A tryptophan stands out on this protein's surface, perched near the end of a helix with acidic side chains on either side of it. The protein is a nucleotidyltransferase domain-containing protein from Segatella, possibly just one domain of it, and the binder is an antibody Fv. Every structure and every verdict on binding here comes from computation, not from experiment.

Target sequence: MEKKQIIEAMHNRLHEIDPHAKAILFGSRARGTEHEGSDWDVLILLDKPKVTLQDYDKYSYPLRELGWDIDEIINPILFSKKEWEENHYTLFNHNINKEGIAIIKGVTKTTAQQLAYERTTRGRQPHNS

Starting design: VH: QVQLQQSDAELVKPGASVKISCKASGYTFTSYAMHWVKQKPEQGLEWIGYINTGDGTTKYNEKFKGKATLTADKSSSTAYMQLNSLTSEDSAVYFCKMHTGRYWGQGTTLTVSS VL: DIVMTQSQKFMSTSLGNRVSVTCKASQNVLGALAWFQQKPGQSPKTLIYSSNKRASGVPDRFTGSGSGTDFTLTINNVQSEDLAEYFCQQSIRTHWTFGGGTKLEIK

Co-folded model of the target and the binder:
Amino acid sequence: MEKKQIIEAMHNRLHEIDPHAKAILFGSRARGTEHEGSDWDVLILLDKPKVTLQDYDKYSYPLRELGWDIDEIINPILFSKKEWEENHYTLFNHNINKEGIAIIKGVTKTTAQQLAYERTTRGRQPHNS
Amino acid sequence: QVQLQQSDAELVKPGASVKISCKASGYTFTSYAMHWVKQKPEQGLEWIGYINTGDGTTKYNEKFKGKATLTADKSSSTAYMQLNSLTSEDSAVYFCKMHTGRYWGQGTTLTVSS
Amino acid sequence: DIVMTQSQKFMSTSLGNRVSVTCKASQNVLGALAWFQQKPGQSPKTLIYSSNKRASGVPDRFTGSGSGTDFTLTINNVQSEDLAEYFCQQSIRTHWTFGGGTKLEIK
Repeated sequence: MEKKQIIEAMHNRLHEIDPHAKAILFGSRARGTEHEGSDWDVLILLDKPKVTLQDYDKYSYPLRELGWDIDEIINPILFSKKEWEENHYTLFNHNINKEGIAIIKGVTKTTAQQLAYERTTRGRQPHNS
Repeated sequence: QVQLQQSDAELVKPGASVKISCKASGYTFTSYAMHWVKQKPEQGLEWIGYINTGDGTTKYNEKFKGKATLTADKSSSTAYMQLNSLTSEDSAVYFCKMHTGRYWGQGTTLTVSS
Repeated sequence: DIVMTQSQKFMSTSLGNRVSVTCKASQNVLGALAWFQQKPGQSPKTLIYSSNKRASGVPDRFTGSGSGTDFTLTINNVQSEDLAEYFCQQSIRTHWTFGGGTKLEIK
């Protein structure tokens, strides 16, 4: 099963749940260093002040069920946009901003990342890693 | 052992409503969606909809919107399907199905007869 | 909606033979394809999920194969208890759709 088609399937499932949620693929699948059986690590950014346990039932487990259906391991991680921005100095945040690939349009970026992104998109770069 | 136990067969008159139950055991009820499927005699299977048993949200086959209402009770690990305004076209066997695994309910036969 | 087509409505075979049940999807289902067995008077039983994964307790003489749009359930060494109807189903969409079924008879 092709990487692009799997990303599209995750996008479609998440869009059915919430068309405003944003998602970023990260980890080995985003870096291109994956092996057969590598997980699909997905950051989901919610437009709310704080993530709740009910958000995991709503967003996380339907993606894990999709993984079961297509024989892939999908690992969703949830943040609110506010929590993500407050978390901008962590190694985790840095790694996703460096290597992340948008699954749903509107990748959330820090101010410094946004400036770097704007400069590179003027040069027509297809991917910021 | 995973088991989905459905309520008994129903014989009802046209225009009535019925509520079919599906009691789950042997797994964490809120971790998997519950689906409902219709089978008429000598016909294929038709998806009615599902309920996310964790948060109660539902999605329906457009054909069954207004006909079927899906609910779940976490405390009893039981999913329900209510069918409204029954006609002879609603006579069928109805199954619940856990999203994952091999487990189907035993089926509930609904007969709508005047 | 994704249409699932099983072109053979009926098949007949003898004990010990190999049979193949085919299923075609109207669009790519990315391997999100399941096979069920339904014996007369019983509820369906999931045999195969993810196109080629056997469900718990299913004998290894049942195998699933195919990808994309064309899928096959193969039954090796057919046994008398395999008298049943077999359905395919896609789950790439939340709106599940099913094939029309293939009835297997044992001579």

Binder residues carry H: or L: for the heavy or light chain and are numbered sequentially, not by an antibody scheme. Target residues have no prefix.

The tryptophan is Trp68. Its helix also presents Tyr61, Glu65 and Asp69, while another helix contributes Arg13 and Glu16. At the start, CDR-H2 lies by Tyr61, CDR-H3 and CDR-L2 meet around Trp68, and CDR-L3 reaches Arg13 and Glu16. Each variant is compared with the parent, the best design so far.

The first variant combines H:N52I in CDR-H2, H:H99Q in CDR-H3 and L:A32V in CDR-L1. Predicted affinity is higher, and this becomes the parent. H:Asn52 hydrogen-bonded to Tyr61 and the Asp57 backbone, whereas isoleucine simply packs against both residues. H:Gln99 gives up histidine's hydrogen bond to Asp69 and rests on Glu65 and Trp68. L:Val32 leaves Asp69 for the greasy side chains of Met1, Leu66 and Ile70. The pose shifts too, bringing H:Tyr32 onto Trp68 and H:His35 into a hydrogen bond with Glu65. Better nonpolar contact is a plausible explanation, though this variant cannot divide the credit.

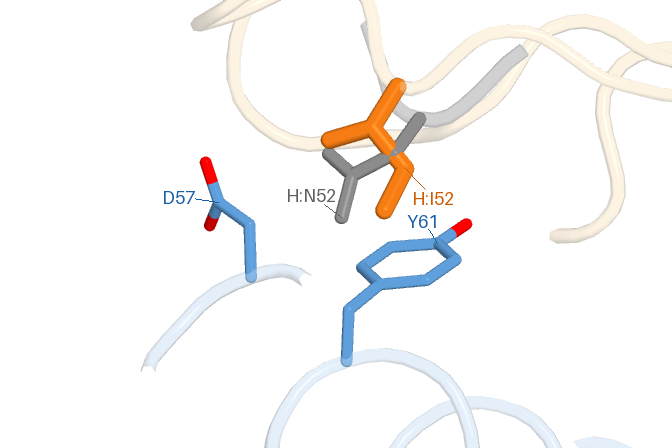
H:N52I beside Asp57 and Tyr61, with the old binder laid onto the new pose, the old side chain in gray, the new one in orange and target residues in blue. Only one of the repeated predictions is pictured each time, with dashes for its possible hydrogen bonds; the description keeps to bonds found in a majority of the models.

With H:G101L in CDR-H3, the modelled interaction gets stronger, and the leucine is carried forward. Glycine has no side chain and made no consistent contact. Leucine reaches Asp69, probably adding buried surface where there was little before.

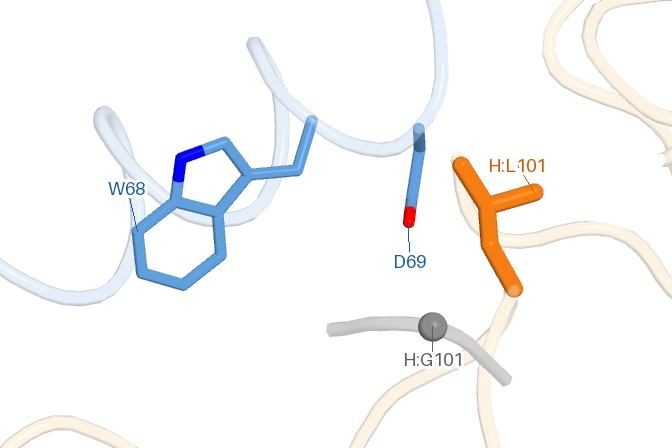
H:G101L near Trp68 and Asp69, with the old binder laid onto the new pose.

L:I92S, in CDR-L3, is expected to reduce affinity. Isoleucine lay against Ala9 and Asn12 while its backbone hydrogen-bonded to Arg13. Serine only grazes Arg13, and the salt bridge from H:Lys59 to Glu16 disappears as well. A small polar side chain seems unable to fill this spot on the helix.

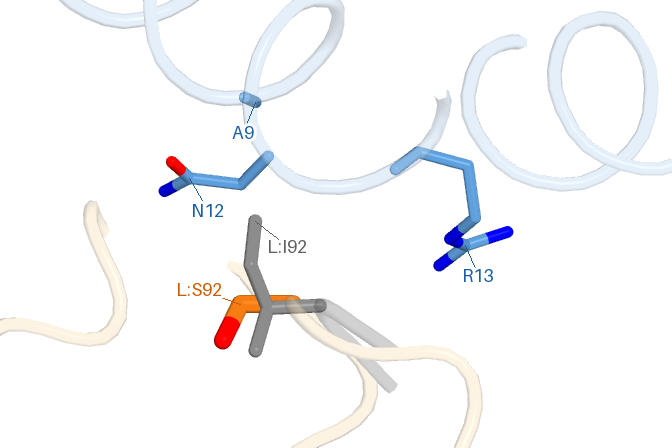
L:I92S with Ala9, Asn12 and Arg13.

Two positions along the same loop comes L:T94N, and predicted affinity is much lower. Threonine packed against Arg13 and Glu16, and held Glu16 through both backbone and side chain. Asparagine keeps the backbone bond and the Arg13 contact but loses the rest, while neighbouring L:Arg93 lets go of Asn12. Both residues are polar, so the likely difference is geometry: threonine's short, branched side chain puts its hydroxyl where the carboxylate can use it.

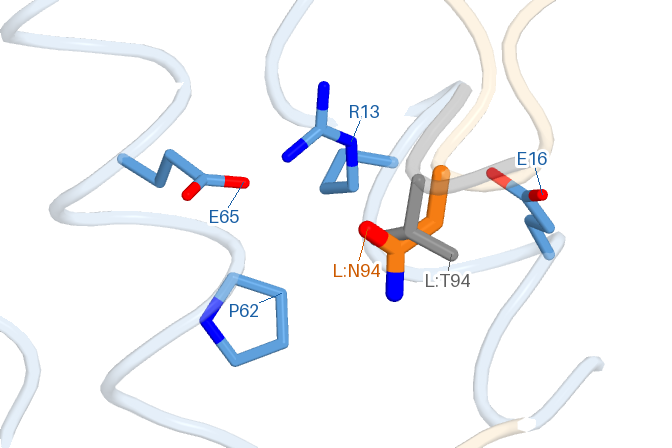
L:T94N among Arg13, Glu16, Pro62 and Glu65.

Next, H:A33I in CDR-H1 joins L:S91P and L:R93S in CDR-L3. This variant is far less likely to bind, by the model. H:Ile33 touches Tyr61 and Pro62 but lacks alanine's backbone hydrogen bond to Tyr61. L:Pro91 still meets Asp69, without a hydroxyl to donate to it. L:Ser93 exchanges arginine's bond to Asn12 for one to Glu16, and the H:Lys59 salt bridge goes. The loss may reflect this disturbed polar network, but no single mutation can be blamed.

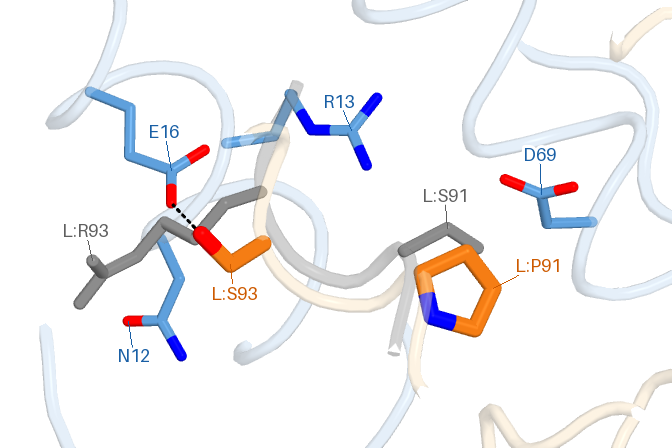
L:S91P and L:R93S with Asn12, Arg13, Glu16 and Asp69.

L:K53L changes CDR-L2, and the modelled interaction gets much weaker. Lysine formed a salt bridge with Asp71, in the loop just past the tryptophan's helix. Leucine still touches that aspartate but offers it neither a charge nor a hydrogen bond, which probably makes it a poor partner for such a polar spot.

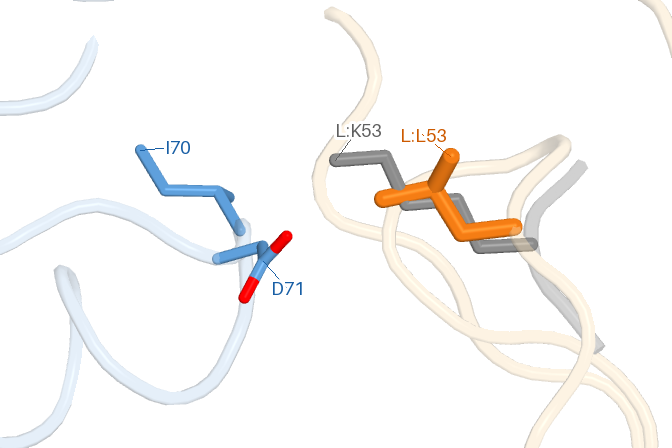
L:K53L next to Ile70 and Asp71.

H:I52N restores the starting residue in CDR-H2 and is expected to reduce affinity sharply. Isoleucine sat against Asp57 and Tyr61. Asparagine now only skims them and does not recover its original hydrogen bonds, and CDR-L3 loses bonds to Asn12 and Glu16. This reversal isolates one of the first variant's mutations: in the current parent, the isoleucine matters, presumably because it gives the tyrosine ring a nonpolar surface to lean on.

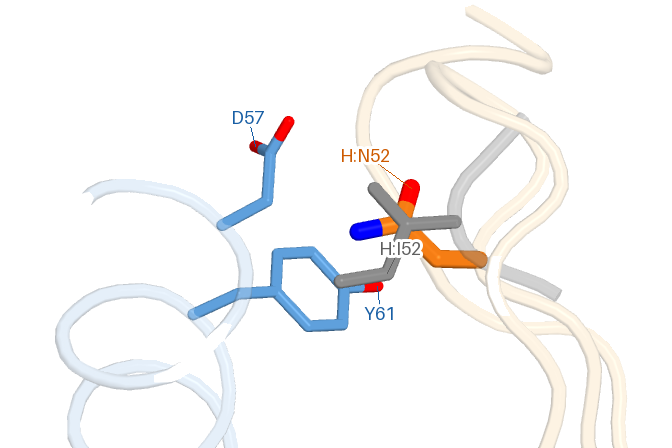
H:I52N alongside Asp57 and Tyr61.

For H:A33L in CDR-H1, H:L101F in CDR-H3 and L:S50P in CDR-L2 together, predicted affinity is lower. H:Leu33 reaches Tyr61 and Glu65 but, like isoleucine before it, forfeits the backbone bond to Tyr61. H:Phe101 fails to keep leucine's contact with Asp69. L:Pro50 settles on Ile70, which serine hardly reached. Position H:33 may need to stay small for its backbone to approach the target, although both larger residues arrive with other mutations.

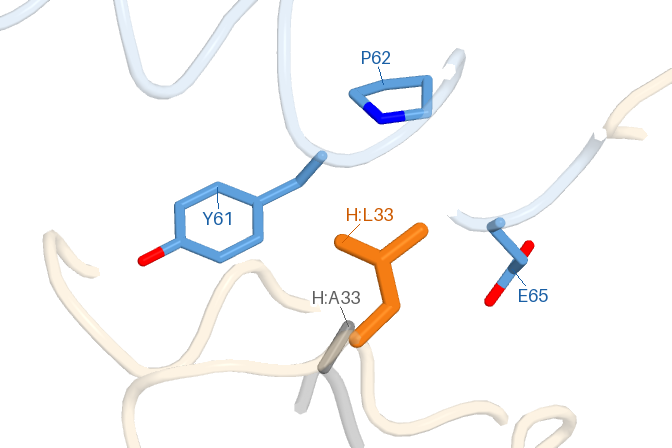
H:A33L with Tyr61, Pro62 and Glu65.

Another variant pairs H:T57L in CDR-H2 with L:V32L in CDR-L1 and L:T94K in CDR-L3. The modelled interaction gets considerably weaker. H:Leu57 stays at the fringe, as threonine did, and L:Leu32 meets the same Met1, Leu66 and Ile70 as valine. L:Lys94 gains a salt bridge to Glu65 but loses threonine's side-chain bond to Glu16, and H:Lys59 and L:His95 release Glu16 too. The echo of L:T94N suggests that the new ion pair cannot pay for a looser hold on that glutamate, though the other mutations may contribute.

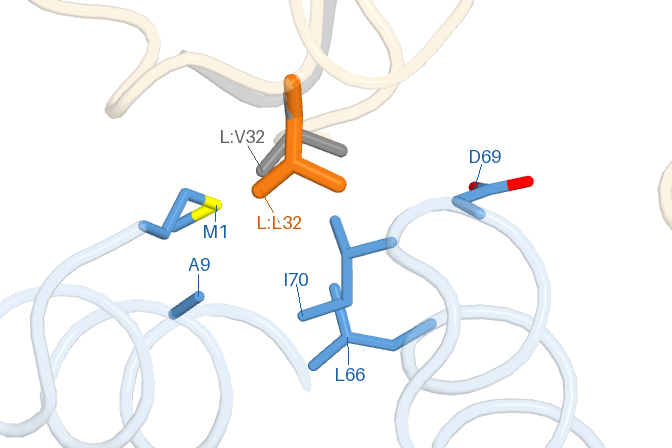
L:V32L surrounded by Met1, Ala9, Leu66, Asp69 and Ile70.

Combining H:Y32L in CDR-H1, L:V32Q in CDR-L1 and L:S50R in CDR-L2 leaves the antibody much less likely to bind, by the model. No reliable pose emerges, so there are no new contacts to read. The mutations remove the aromatic partner of Trp68, put a polar amide where valine met nonpolar residues, and add a long, charged side chain nearby. Any of these could be responsible.

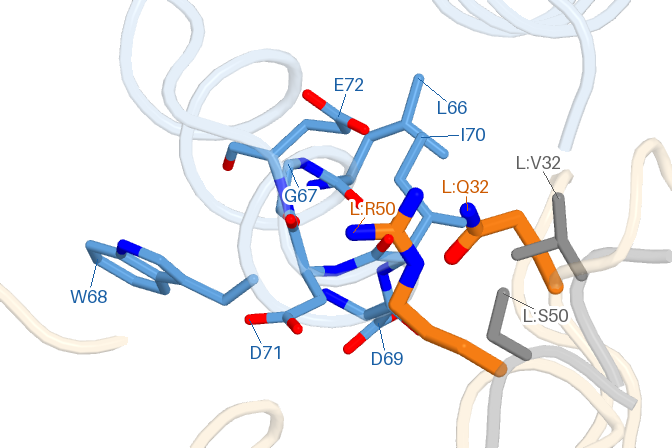
L:V32Q and L:S50R laid onto the parent's pose, beside the target stretch from Leu66 to Glu72.

With H:T57D in CDR-H2, H:Q99R in CDR-H3 and L:I92L in CDR-L3, predicted affinity is essentially unchanged, and the parent stays. H:Asp57 remains peripheral, and H:Arg99 rests on Trp68 just as glutamine did. L:Leu92 reproduces isoleucine's contacts with Ala9, Asn12 and Arg13, which serine could not. The H:Lys59 salt bridge is lost with no evident net cost.

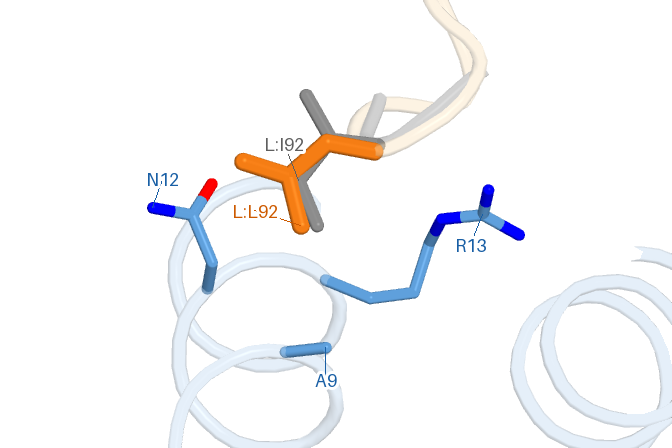
L:I92L with Ala9, Asn12 and Arg13.

On its own, L:S50V in CDR-L2 leaves the modelled interaction about as strong as before, and it is not kept. Serine only brushed Met1, Asp69 and Ile70, while valine packs against Met1 and Ile70. The chemistry looks well matched, and the contacts do not explain why it brings no gain.

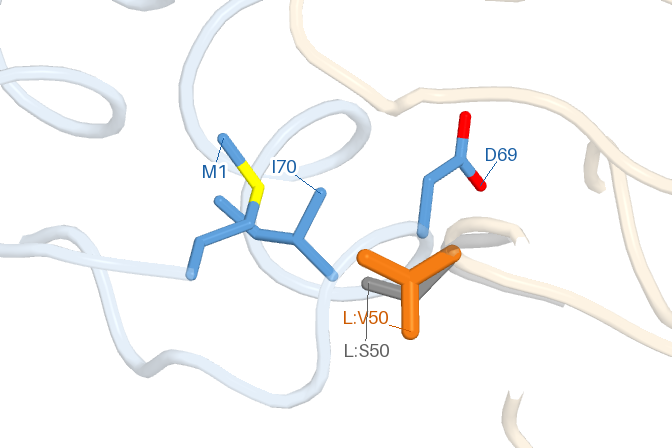
L:S50V near Met1, Asp69 and Ile70.

The same L:S50V, now accompanied by H:Y32D in CDR-H1 and H:D55Y in CDR-H2, is expected to reduce affinity. H:Asp32 scarcely reaches Trp68, where tyrosine packed. H:Tyr55 removes a negative charge from beside the target's Asp57 and lies on Tyr61 instead. Since the valine is neutral alone, suspicion falls on the heavy chain, and losing the ring next to Trp68 is the more obvious chemical cost.

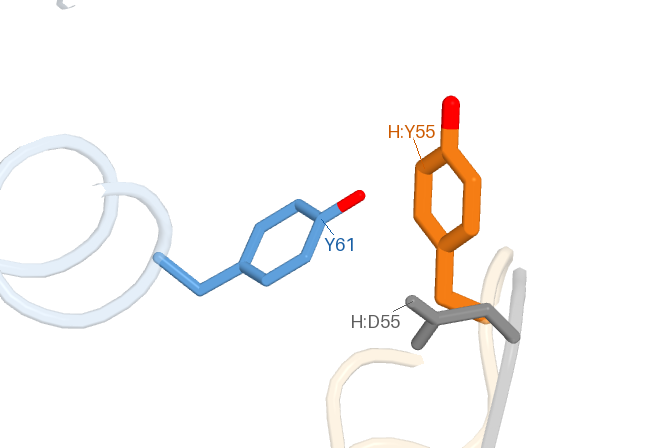
H:D55Y beside Tyr61, with the old binder laid onto the new pose.

H:T53P and H:D55L in CDR-H2 come together with L:I92L in CDR-L3. This combination is expected to enhance affinity, and all three pass into the new parent. H:Asp55 sat close to the like-charged Asp57, whereas leucine packs against Leu53 and Gln54. H:Thr57 now hydrogen-bonds to Asp57, and L:Lys53 to the Ile70 backbone. Neither threonine nor proline at H:53 makes lasting contact, though proline could stiffen the loop, and L:Leu92 matches isoleucine's contacts. The reworked CDR-H2 seems the likeliest source of the gain, but neither of its mutations is tested alone.

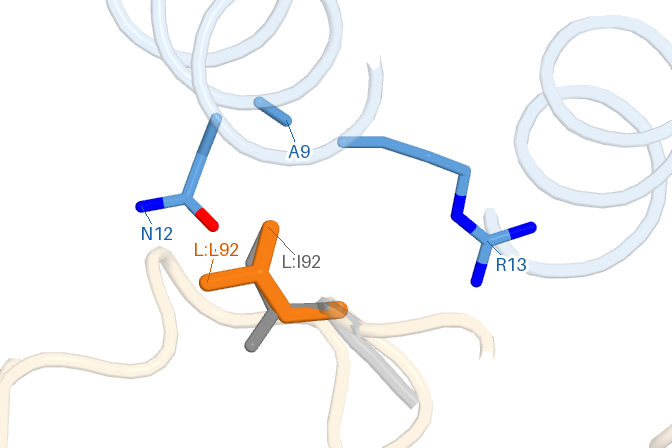
L:I92L against Ala9, Asn12 and Arg13.

L:L30Y, in CDR-L1, makes no appreciable difference to predicted affinity, so leucine stays. Both side chains lie against Glu8 and Ala9. The ring and hydroxyl find no new partner, suggesting that either bulky residue can cover this patch.

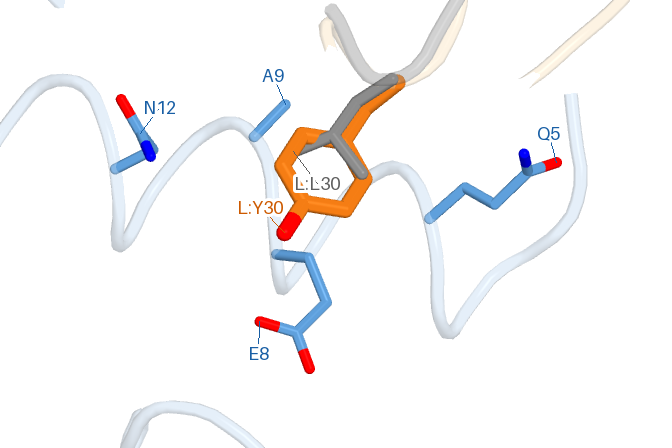
L:L30Y with Gln5, Glu8, Ala9 and Asn12.

After H:K59R in CDR-H2, the antibody is about as likely to bind, by the model, and lysine is retained. Arginine forms the same salt bridge with Glu16, so either positive side chain appears to serve.

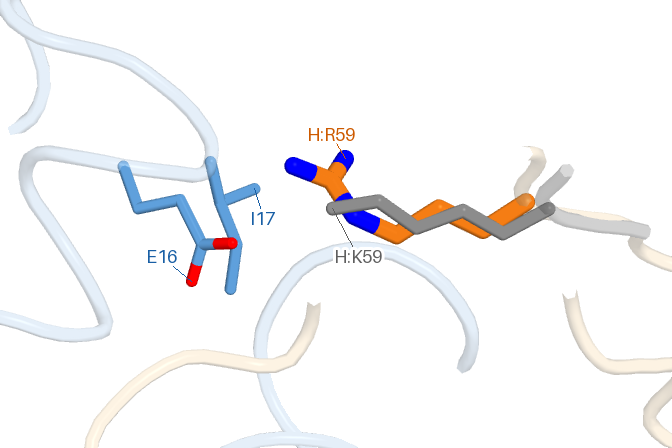
H:K59R next to Glu16 and Ile17.

With H:L55D and H:T57F in CDR-H2 and H:L101R in CDR-H3, predicted affinity holds level and the parent is unchanged. H:Asp55 gives up Leu53 and Gln54 and again approaches the negative charge of Asp57. H:Phe57 trades threonine's hydrogen bond for packing on Asp57 and Lys58. H:Arg101 leaves Asp69 to bond with the Trp68 backbone and form a salt bridge with Asp71. Gains may be cancelling losses here, and an aspartate at H:55 is evidently tolerable in some settings.

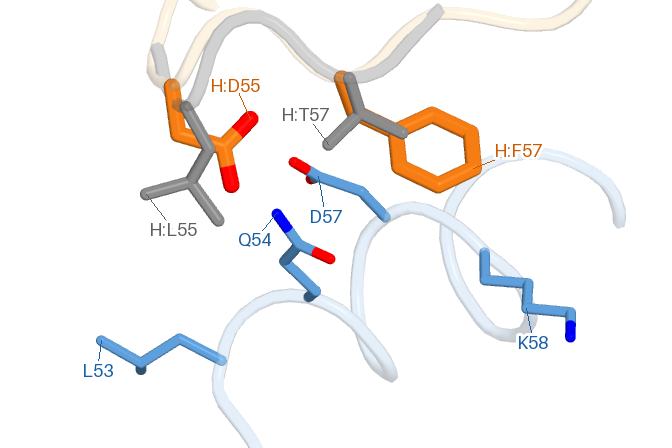
H:T57F and H:L55D with Leu53, Gln54, Asp57 and Lys58.

The best design overall carries H:N52I, H:T53P, H:D55L, H:H99Q, H:G101L, L:A32V and L:I92L. Its predicted affinity is far higher than that of the starting antibody, and its interface is modelled with confidence.

Final design: VH: QVQLQQSDAELVKPGASVKISCKASGYTFTSYAMHWVKQKPEQGLEWIGYIIPGLGTTKYNEKFKGKATLTADKSSSTAYMQLNSLTSEDSAVYFCKMQTLRYWGQGTTLTVSS VL: DIVMTQSQKFMSTSLGNRVSVTCKASQNVLGVLAWFQQKPGQSPKTLIYSSNKRASGVPDRFTGSGSGTDFTLTINNVQSEDLAEYFCQQSLRTHWTFGGGTKLEIK

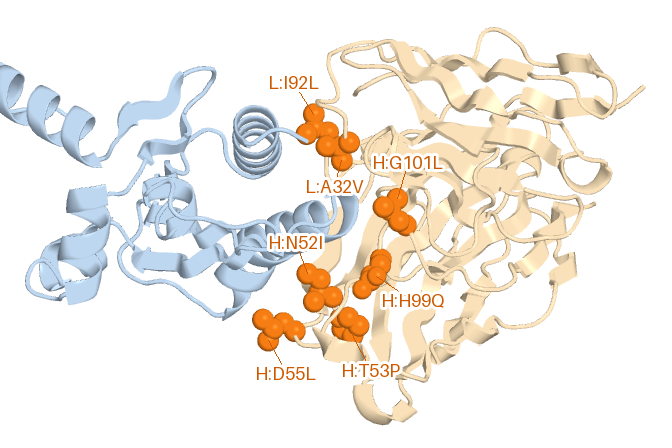
The whole final complex, with the target in pale blue, the binder in pale orange and side chains that differ from the start as orange spheres.

For this target, the predictions favor nonpolar packing along the helices, combined with well-placed polar contacts to the acidic residues. The clearest packing preferences are isoleucine at H:52 against Tyr61, isoleucine or leucine at L:92 against Ala9 and Asn12, and leucine over glycine at H:101 beside Asp69. The clearest polar ones are threonine at L:94 for Glu16, and lysine at L:53, which engages Asp71 or the Ile70 backbone.

Grouped mutations lend weaker support to tyrosine at H:32 on Trp68, a small alanine at H:33, valine at L:32 by Leu66 and Ile70, leucine at H:55, and the hydrogen bonds of L:Ser91 and L:Arg93. Positions L:30, L:50 and H:59 each accept an alternative with no predicted benefit. The changes to avoid, by the model, are small polar residues at H:52 or L:92, a hydrophobic replacement for L:Lys53, and substitutions that cost L:94 its side-chain bond to Glu16.